Engineer: The starting design is an 89-residue minibinder: STLERILGLETAEAIAEEFKRFVRSKVRAGASQAELERIFRSFADLLKRKTSDRRFQRRVWRKVALGAWSLGPGIIPNVTLFLRLLRAQ

Its target is a HicB-like antitoxin of toxin-antitoxin system domain-containing protein, possibly just one domain of it: MKSLKDYTIVIRPDDNNTYVAYVPAIEGCHAWGETSEAARAELDNVFAMILEEYQEMNRSFPQDVELLVANAS

Backbone model:
Amino acid sequence: MKSLKDYTIVIRPDDNNTYVAYVPAIEGCHAWGETSEAARAELDNVFAMILEEYQEMNRSFPQDVELLVANAS
Amino acid sequence: STLERILGLETAEAIAEEFKRFVRSKVRAGASQAELERIFRSFADLLKRKTSDRRFQRRVWRKVALGAWSLGPGIIPNVTLFLRLLRAQ
Repeated sequence: MKSLKDYTIVIRPDDNNTYVAYVPAIEGCHAWGETSEAARAELDNVFAMILEEYQEMNRSFPQDVELLVANAS
Repeated sequence: STLERILGLETAEAIAEEFKRFVRSKVRAGASQAELERIFRSFADLLKRKTSDRRFQRRVWRKVALGAWSLGPGIIPNVTLFLRLLRAQ
């Protein structure tokens, strides 16, 4: 059973002191919030819905792709 | 309205593609954040009126989300809003 904790998450500021959060390994898995915590909470909801979609389709959920950059400096 | 015409299309993919074209044209025309929010709220409302099929609704959202980065700045907040509105009963 996959969890958002198993993935690299990017949280970055937007232009208006708000935040975008996303999972690079999973296309379309992104959310927005007024704080980094709010963006992350919305990302949880997005992730859960995408996981349900893959399970309904009997497809393997994508592996995390950020493992290769862990030692990049 | 344009949104009603878009929601008359047969598939979630066609609906999502035409909606994204509509949003892109509004962004290029200088639509305010408030106008974009109204567009997404109206689209969510009309989609919920079109069908109670939760899988269809999710597919439309998913196809919109997949292309959201290319639609312009400030679109991700409205895609997040869209999902929240679809999840609300």

How does the binder sit?

Analyst: Every structure and binding outcome here is predicted, not measured. The binder's helix 4 lays Arg55, Arg58, Trp61 and Arg62 along a helical target surface, where hydrophobic Met49 and Ile50 lie beside acidic Glu53 and Glu56. The following binder loop reaches target Glu27 and His30. Helix 5 covers the target's His30 to Trp32 strand and extends to its Glu42 and Asn45.

Engineer: What does the binder mutation p.Ile76Val do?

Analyst: Predicted binding is essentially unchanged, so Ile76 stays. From helix 5, isoleucine rests against target His30 and Ala31. Valine, a carbon smaller, keeps only His30, which suggests the Ala31 contact is dispensable.

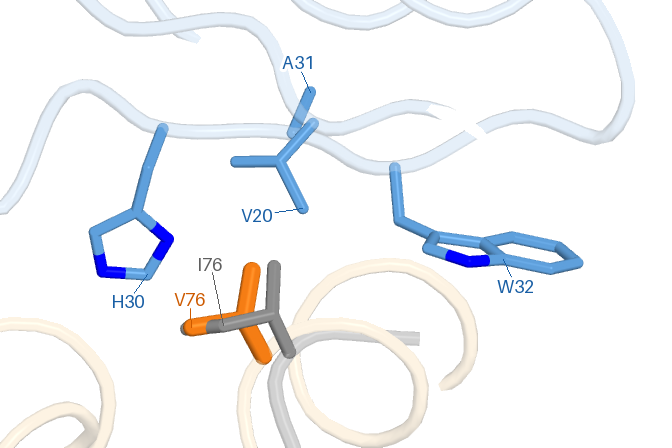
Binder p.Ile76Val, with the old side chain gray, the new one orange, and target Val20, His30, Ala31 and Trp32 blue. Only one of the repeated predictions is pictured each time, with dashes for its possible hydrogen bonds; some don't hold up in repeat predictions, and the text doesn't count them.

Engineer: And p.Ile76Tyr?

Analyst: That is expected to hurt, and it is dropped. The fit against target His30 and Ala31 gives way to an uncertain binding arrangement. A bulky ring may suit this strand less well than a compact aliphatic group.

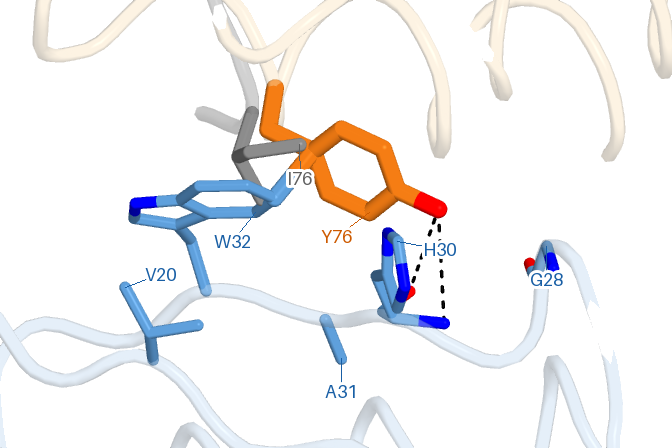
Binder p.Ile76Tyr beside target Val20, His30, Ala31 and Trp32.

Engineer: How about p.Ala65Leu in helix 4?

Analyst: It is predicted to diminish binding, so alanine remains. The Ala65 backbone hydrogen-bonds to target His30, whereas the variant cannot be placed reliably. Such a close backbone approach probably leaves little room for leucine.

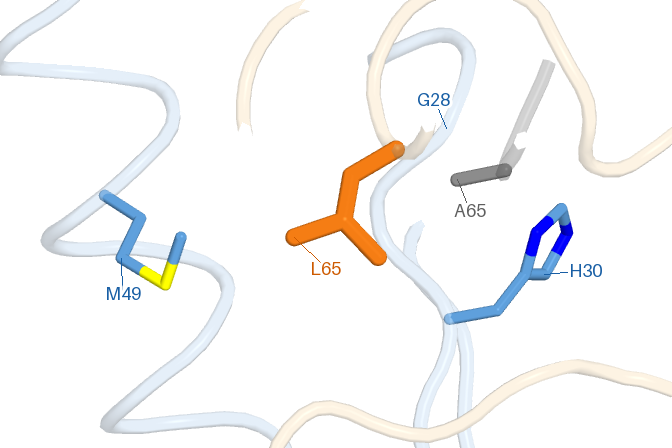
Binder p.Ala65Leu with target Gly28, His30 and Met49.

Engineer: What happens with p.Thr80Ile in helix 5?

Analyst: The mutation is computed to be unfavorable and is not kept. Thr80 hydrogen-bonds to the backbone of target Trp32 and leans on target Glu42. Isoleucine yields no dependable pose, plausibly because it has threonine's branching without its hydroxyl.

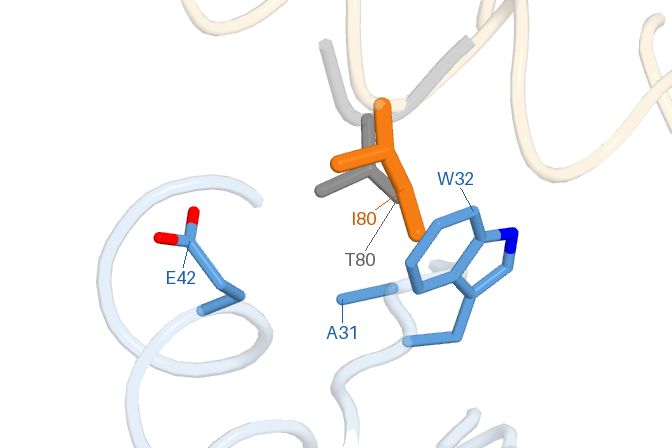
Binder p.Thr80Ile near target Ala31, Trp32 and Glu42.

Engineer: And p.Trp61Glu in helix 4?

Analyst: This is expected to hurt, so Trp61 stays. Tryptophan covers target Val46 and Met49, while the glutamate variant's placement is unresolved. A carboxylate is likely a poor match for a hydrophobic patch bordered by acids.

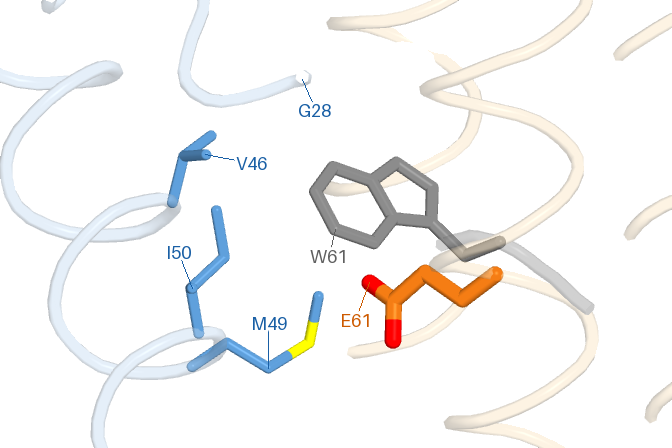
Binder p.Trp61Glu, laid onto the parent pose, with target Val46, Met49 and Ile50.

Engineer: What if a trial combines p.Arg58His, p.Ala65Leu, p.Pro77Asp and p.Arg84Tyr?

Analyst: The set is predicted to diminish binding greatly and is discarded. It removes the arginines that pair with target Glu56 and Glu42, puts an acid where proline meets target Trp32, and repeats the unfavorable Leu65. No trustworthy pose emerges, and the blame cannot be divided.

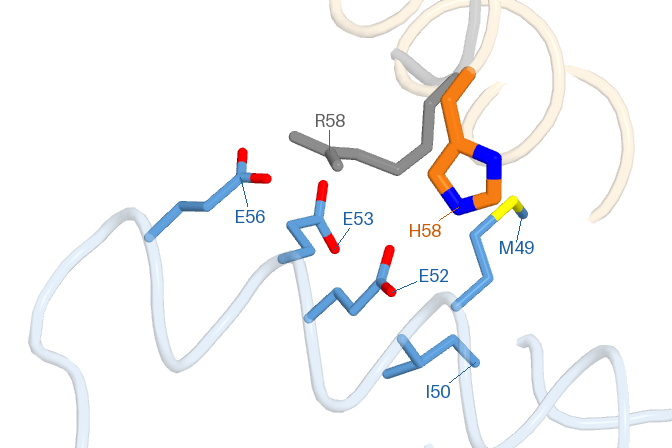
Binder p.Arg58His, laid onto the parent pose, with target Met49, Glu52, Glu53 and Glu56.

Engineer: How does p.Arg55Lys fare?

Analyst: It is computed to be about neutral, leaving the parent sequence as it is. Arg55 in helix 4 lies against target Glu56, which lysine only grazes. Keeping a positive charge nearby may be enough.

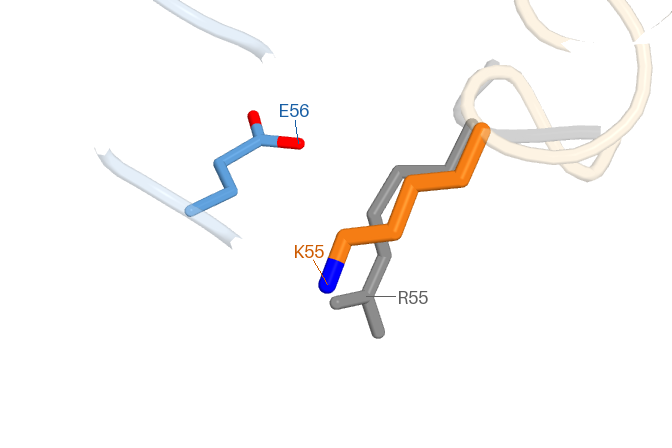
Binder p.Arg55Lys beside target Glu56.

Engineer: What about p.Pro77Arg?

Analyst: It is predicted to boost binding greatly, and Arg77 enters the parent sequence. Both residues sit against target Trp32, so the contact partner alone does not explain the gain. Arginine may interact better with the aromatic ring, complement the acidic target, or suit helix 5 better than proline.

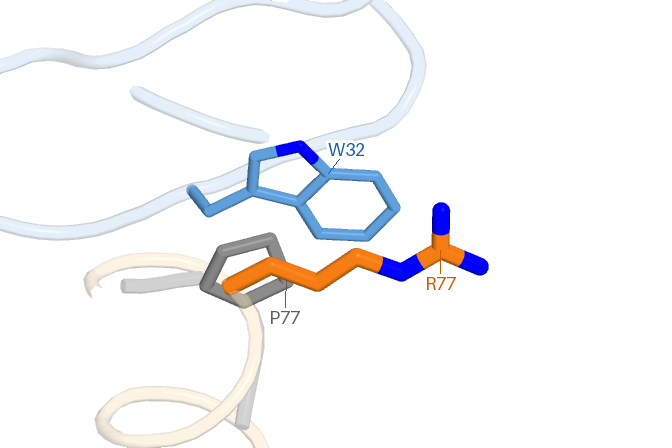
Binder p.Pro77Arg beside target Trp32.

Engineer: And p.Arg62Gly, p.Leu66Val, p.Ile76Leu and p.Arg77Lys together?

Analyst: They are expected to hurt badly, and none is kept. In the parent sequence, Arg62 hydrogen-bonds to the target's Glu27 backbone, touches its Ile50 and pairs with its Glu53. The other positions meet target Glu27, Val20 and the His30 to Trp32 strand. The variant has no reliable placement. Glycine removes a well-connected side chain and may loosen helix 4, but its effect is not isolated.

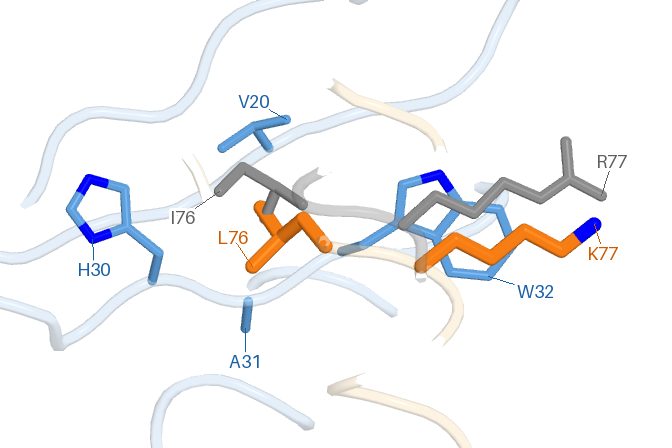
Binder p.Ile76Leu and p.Arg77Lys with target Val20, His30, Ala31 and Trp32.

Engineer: What does p.Leu83Arg do in helix 5?

Analyst: It is computed to be favorable and is carried forward. Leu83 in the parent sequence touches target Met49. Arginine keeps that contact, reaches target Val46 and forms a salt bridge with target Glu42, while binder Arg87 also settles against Met49. The hydrocarbon stem seems to serve the hydrophobic patch while the charged tip serves its acidic edge.

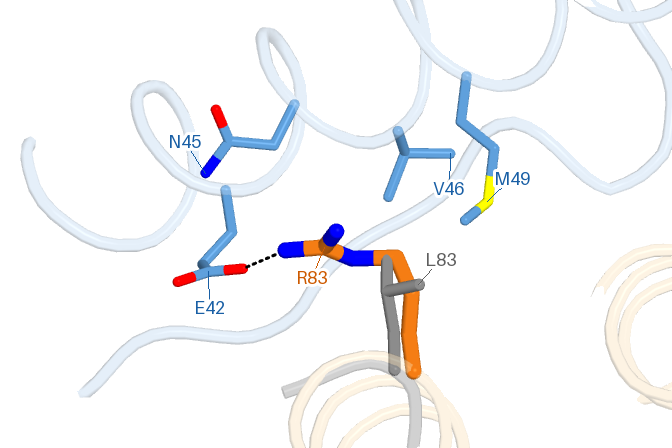
Binder p.Leu83Arg with target Glu42, Asn45, Val46 and Met49.

Engineer: How about p.Arg55Lys, p.Ile76Gly, p.Arg77Lys and p.Arg83Phe?

Analyst: Together they are predicted to diminish binding sharply, so the parent sequence stands. Lys55 and Phe83 still touch target Glu56 and Glu42, respectively, but without salt bridges. Gly76 gives up target Val20, His30 and Ala31, and Lys77 only brushes target Trp32 and Glu34. Binder Arg58 also loses its bridge to target Glu52. Poorer packing and charge pairing probably both contribute.

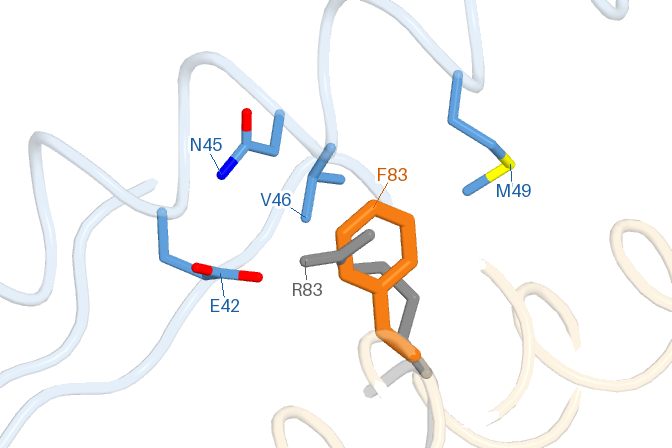
Binder p.Arg83Phe with target Glu42, Asn45, Val46 and Met49.

Engineer: And the trial with p.Arg58Lys, p.Arg59Gln, p.Leu66Phe and p.Arg83Leu?

Analyst: That combination is computed to be unfavorable and is set aside. Lys58 holds target Met49 and Glu56 but loses Glu52 and Glu53. Leu83 cannot bridge to target Glu42, and binder Arg55 loses its bridge too. Binder position 59 has no stable partner either way, while Phe66 in the loop stays on target Glu27. Reversing the helpful Arg83 mutation may explain part of the decline.

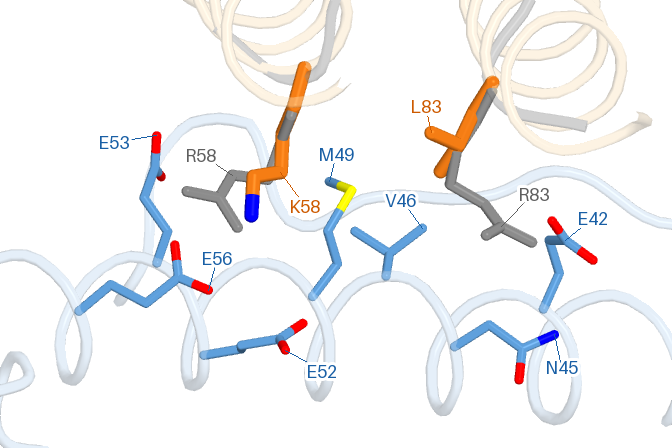
Binder p.Arg58Lys and p.Arg83Leu with target Glu42, Met49, Glu52, Glu53 and Glu56.

Engineer: What about p.Trp61Val, p.Arg62Tyr, p.Trp69Asp and p.Arg83Ala?

Analyst: This set is expected to help, and all four join the parent sequence. Val61 keeps target Met49 but releases Val46 and Ile50. Tyr62 lies on target Ile50 and Glu53 without arginine's salt bridge or hydrogen bond. Asp69 in the loop lets go of target Tyr22 and His30, and Ala83 also has no lasting contact.

Elsewhere, binder Arg59 gains a backbone hydrogen bond to target Glu53, and Arg87 takes over the bridge to target Glu42. That rearrangement may offset the losses, but the contacts do not fully explain the gain, and no single mutation can be credited.

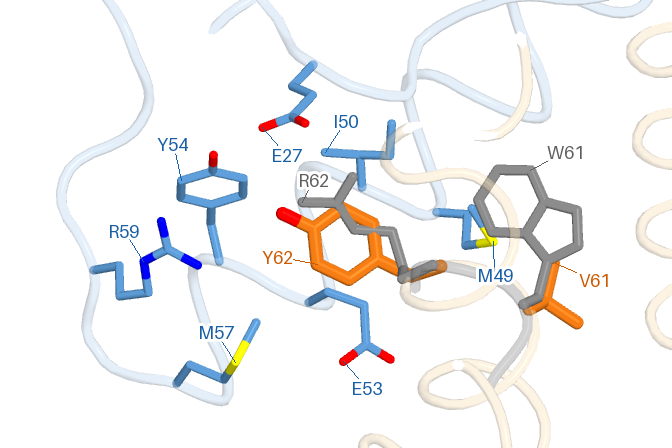
Binder p.Arg62Tyr and p.Trp61Val with target Glu27, Met49, Ile50 and Glu53.

Engineer: How do p.Arg28Glu, p.Val61Tyr, p.Ile76Tyr and p.Arg84Lys fare?

Analyst: They are predicted to diminish binding and are not retained. Binder position 28, in helix 2, makes no persistent contact before or after. Tyr61 and Lys84 preserve contact with target Met49 and Glu42, respectively. Tyr76 keeps target Val20 and His30 but loses Ala31, and binder Arg59 loses its backbone hydrogen bond. Tyr76 is a suspect, given its earlier result alone.

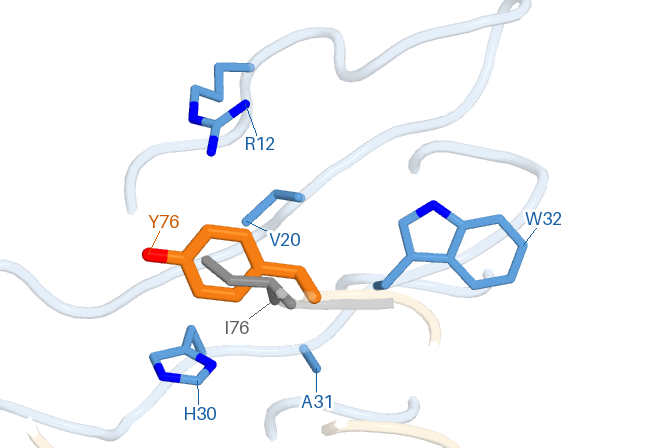
Binder p.Ile76Tyr with target Arg12, Val20, His30, Ala31 and Trp32.

Engineer: What does p.Arg58Pro do?

Analyst: It is computed to be strongly unfavorable, so arginine stays. Arg58 bridges to target Glu52 and Glu56 and lies across Met49 and Glu53. Proline retains only Met49, the binder shifts, and its Arg59 backbone bond disappears. Besides removing the charge, proline probably distorts helix 4.

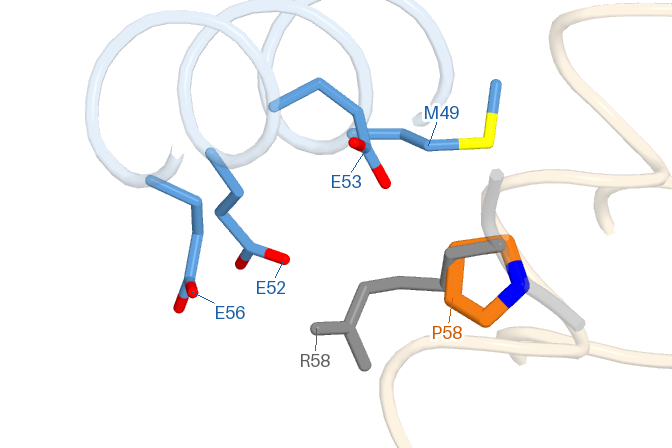
Binder p.Arg58Pro with target Met49, Glu52, Glu53 and Glu56.

Engineer: And next door, p.Arg59His?

Analyst: Little change in binding is expected, and the binder keeps Arg59. Histidine preserves the backbone bond to target Glu53, trades the salt bridge there for a hydrogen bond, and adds contact with target Met57. The exchange appears roughly even.

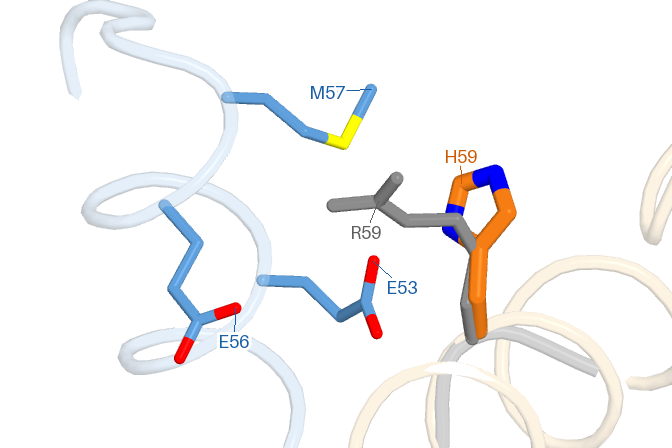
Binder p.Arg59His near target Glu53, Glu56 and Met57.

Engineer: How about p.Thr80Leu?

Analyst: That is expected to hurt severely and is rejected. Leucine touches target Val20, His30 and Trp32 but lacks threonine's hydrogen bond to the Trp32 backbone. The binder moves, its Arg58 swapping target Glu52 for Glu42 and its Arg55 losing the bridge to target Glu56. Alongside the isoleucine result, this suggests the hydroxyl helps align the interface.

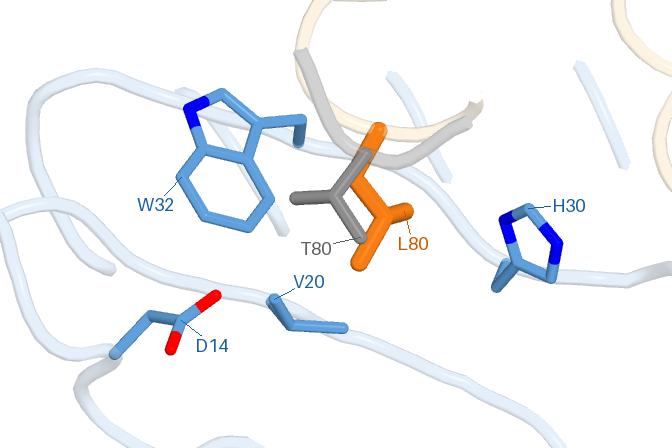
Binder p.Thr80Leu, with the old binder laid onto the new pose, near target Asp14, Val20, His30 and Trp32.

Engineer: What happens with p.Arg87Gln in helix 5?

Analyst: The mutation is predicted to diminish binding, so Arg87 remains. Arginine pairs with target Glu42 and rests on Asn45, whereas neutral glutamine merely skims Asn45. A new contact between binder Tyr62 and target Tyr54 apparently does not compensate.

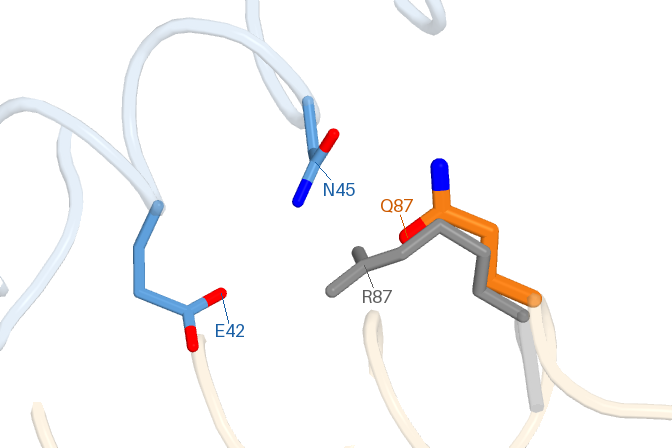
Binder p.Arg87Gln beside target Glu42 and Asn45.

Engineer: And p.Arg87His?

Analyst: Histidine is computed to be highly unfavorable and is not adopted. Shorter and mostly uncharged, it too loses the bridge to target Glu42 and hardly reaches Asn45. Both results point to a need for a long, positive side chain, though the contacts do not show why histidine costs more.

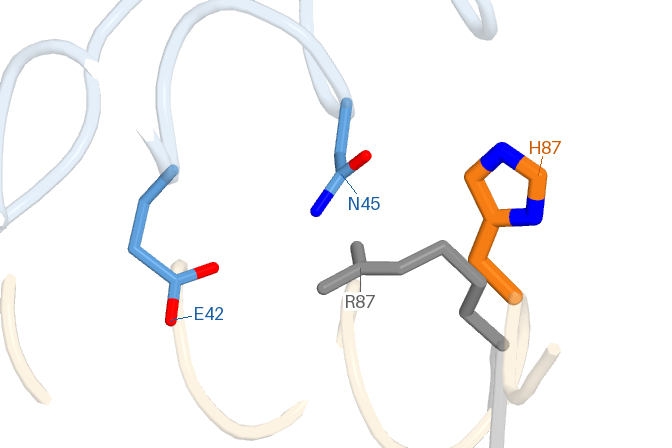
Binder p.Arg87His beside target Glu42 and Asn45.

Engineer: Which design comes out best overall?

Analyst: It carries p.Trp61Val, p.Arg62Tyr, p.Trp69Asp, p.Pro77Arg and p.Leu83Ala relative to the start. It is predicted to bind far better, with a confidently modelled interface.

Its sequence is: STLERILGLETAEAIAEEFKRFVRSKVRAGASQAELERIFRSFADLLKRKTSDRRFQRRVVYKVALGADSLGPGIIRNVTLFARLLRAQ

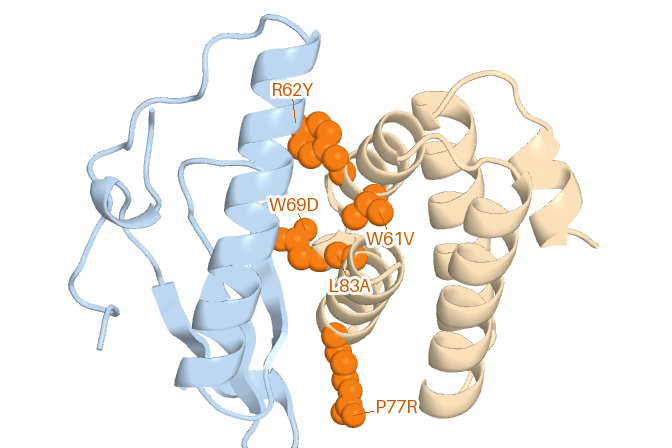
The whole final complex, with the target pale blue, the binder pale orange, and side chains that differ from the start as orange spheres.

Engineer: What does this target want from a binder?

Analyst: The predictions favor long, positive side chains facing its acids. Binder Arg58 serves target Glu52 and Glu56, and an arginine at 87, or at 83 in an earlier background, serves target Glu42. Binder positions 55 and 59 are more forgiving, accepting lysine and histidine, respectively.

Along the target's His30 to Trp32 strand, they favor a binder with small Ala65, isoleucine or valine at 76, Arg77 against the tryptophan, and Thr80 hydrogen-bonding to the backbone. Over target Met49 and Ile50, they favor nonpolar surface, which binder Val61 and Tyr62 supply, although their benefit is seen only in combination with Asp69 and Ala83.

The predictions argue against bulky residues at binder positions 65 and 76, glutamate at 61, proline at 58, hydrophobic replacements for Thr80, and leaving target Glu42 without a positive partner.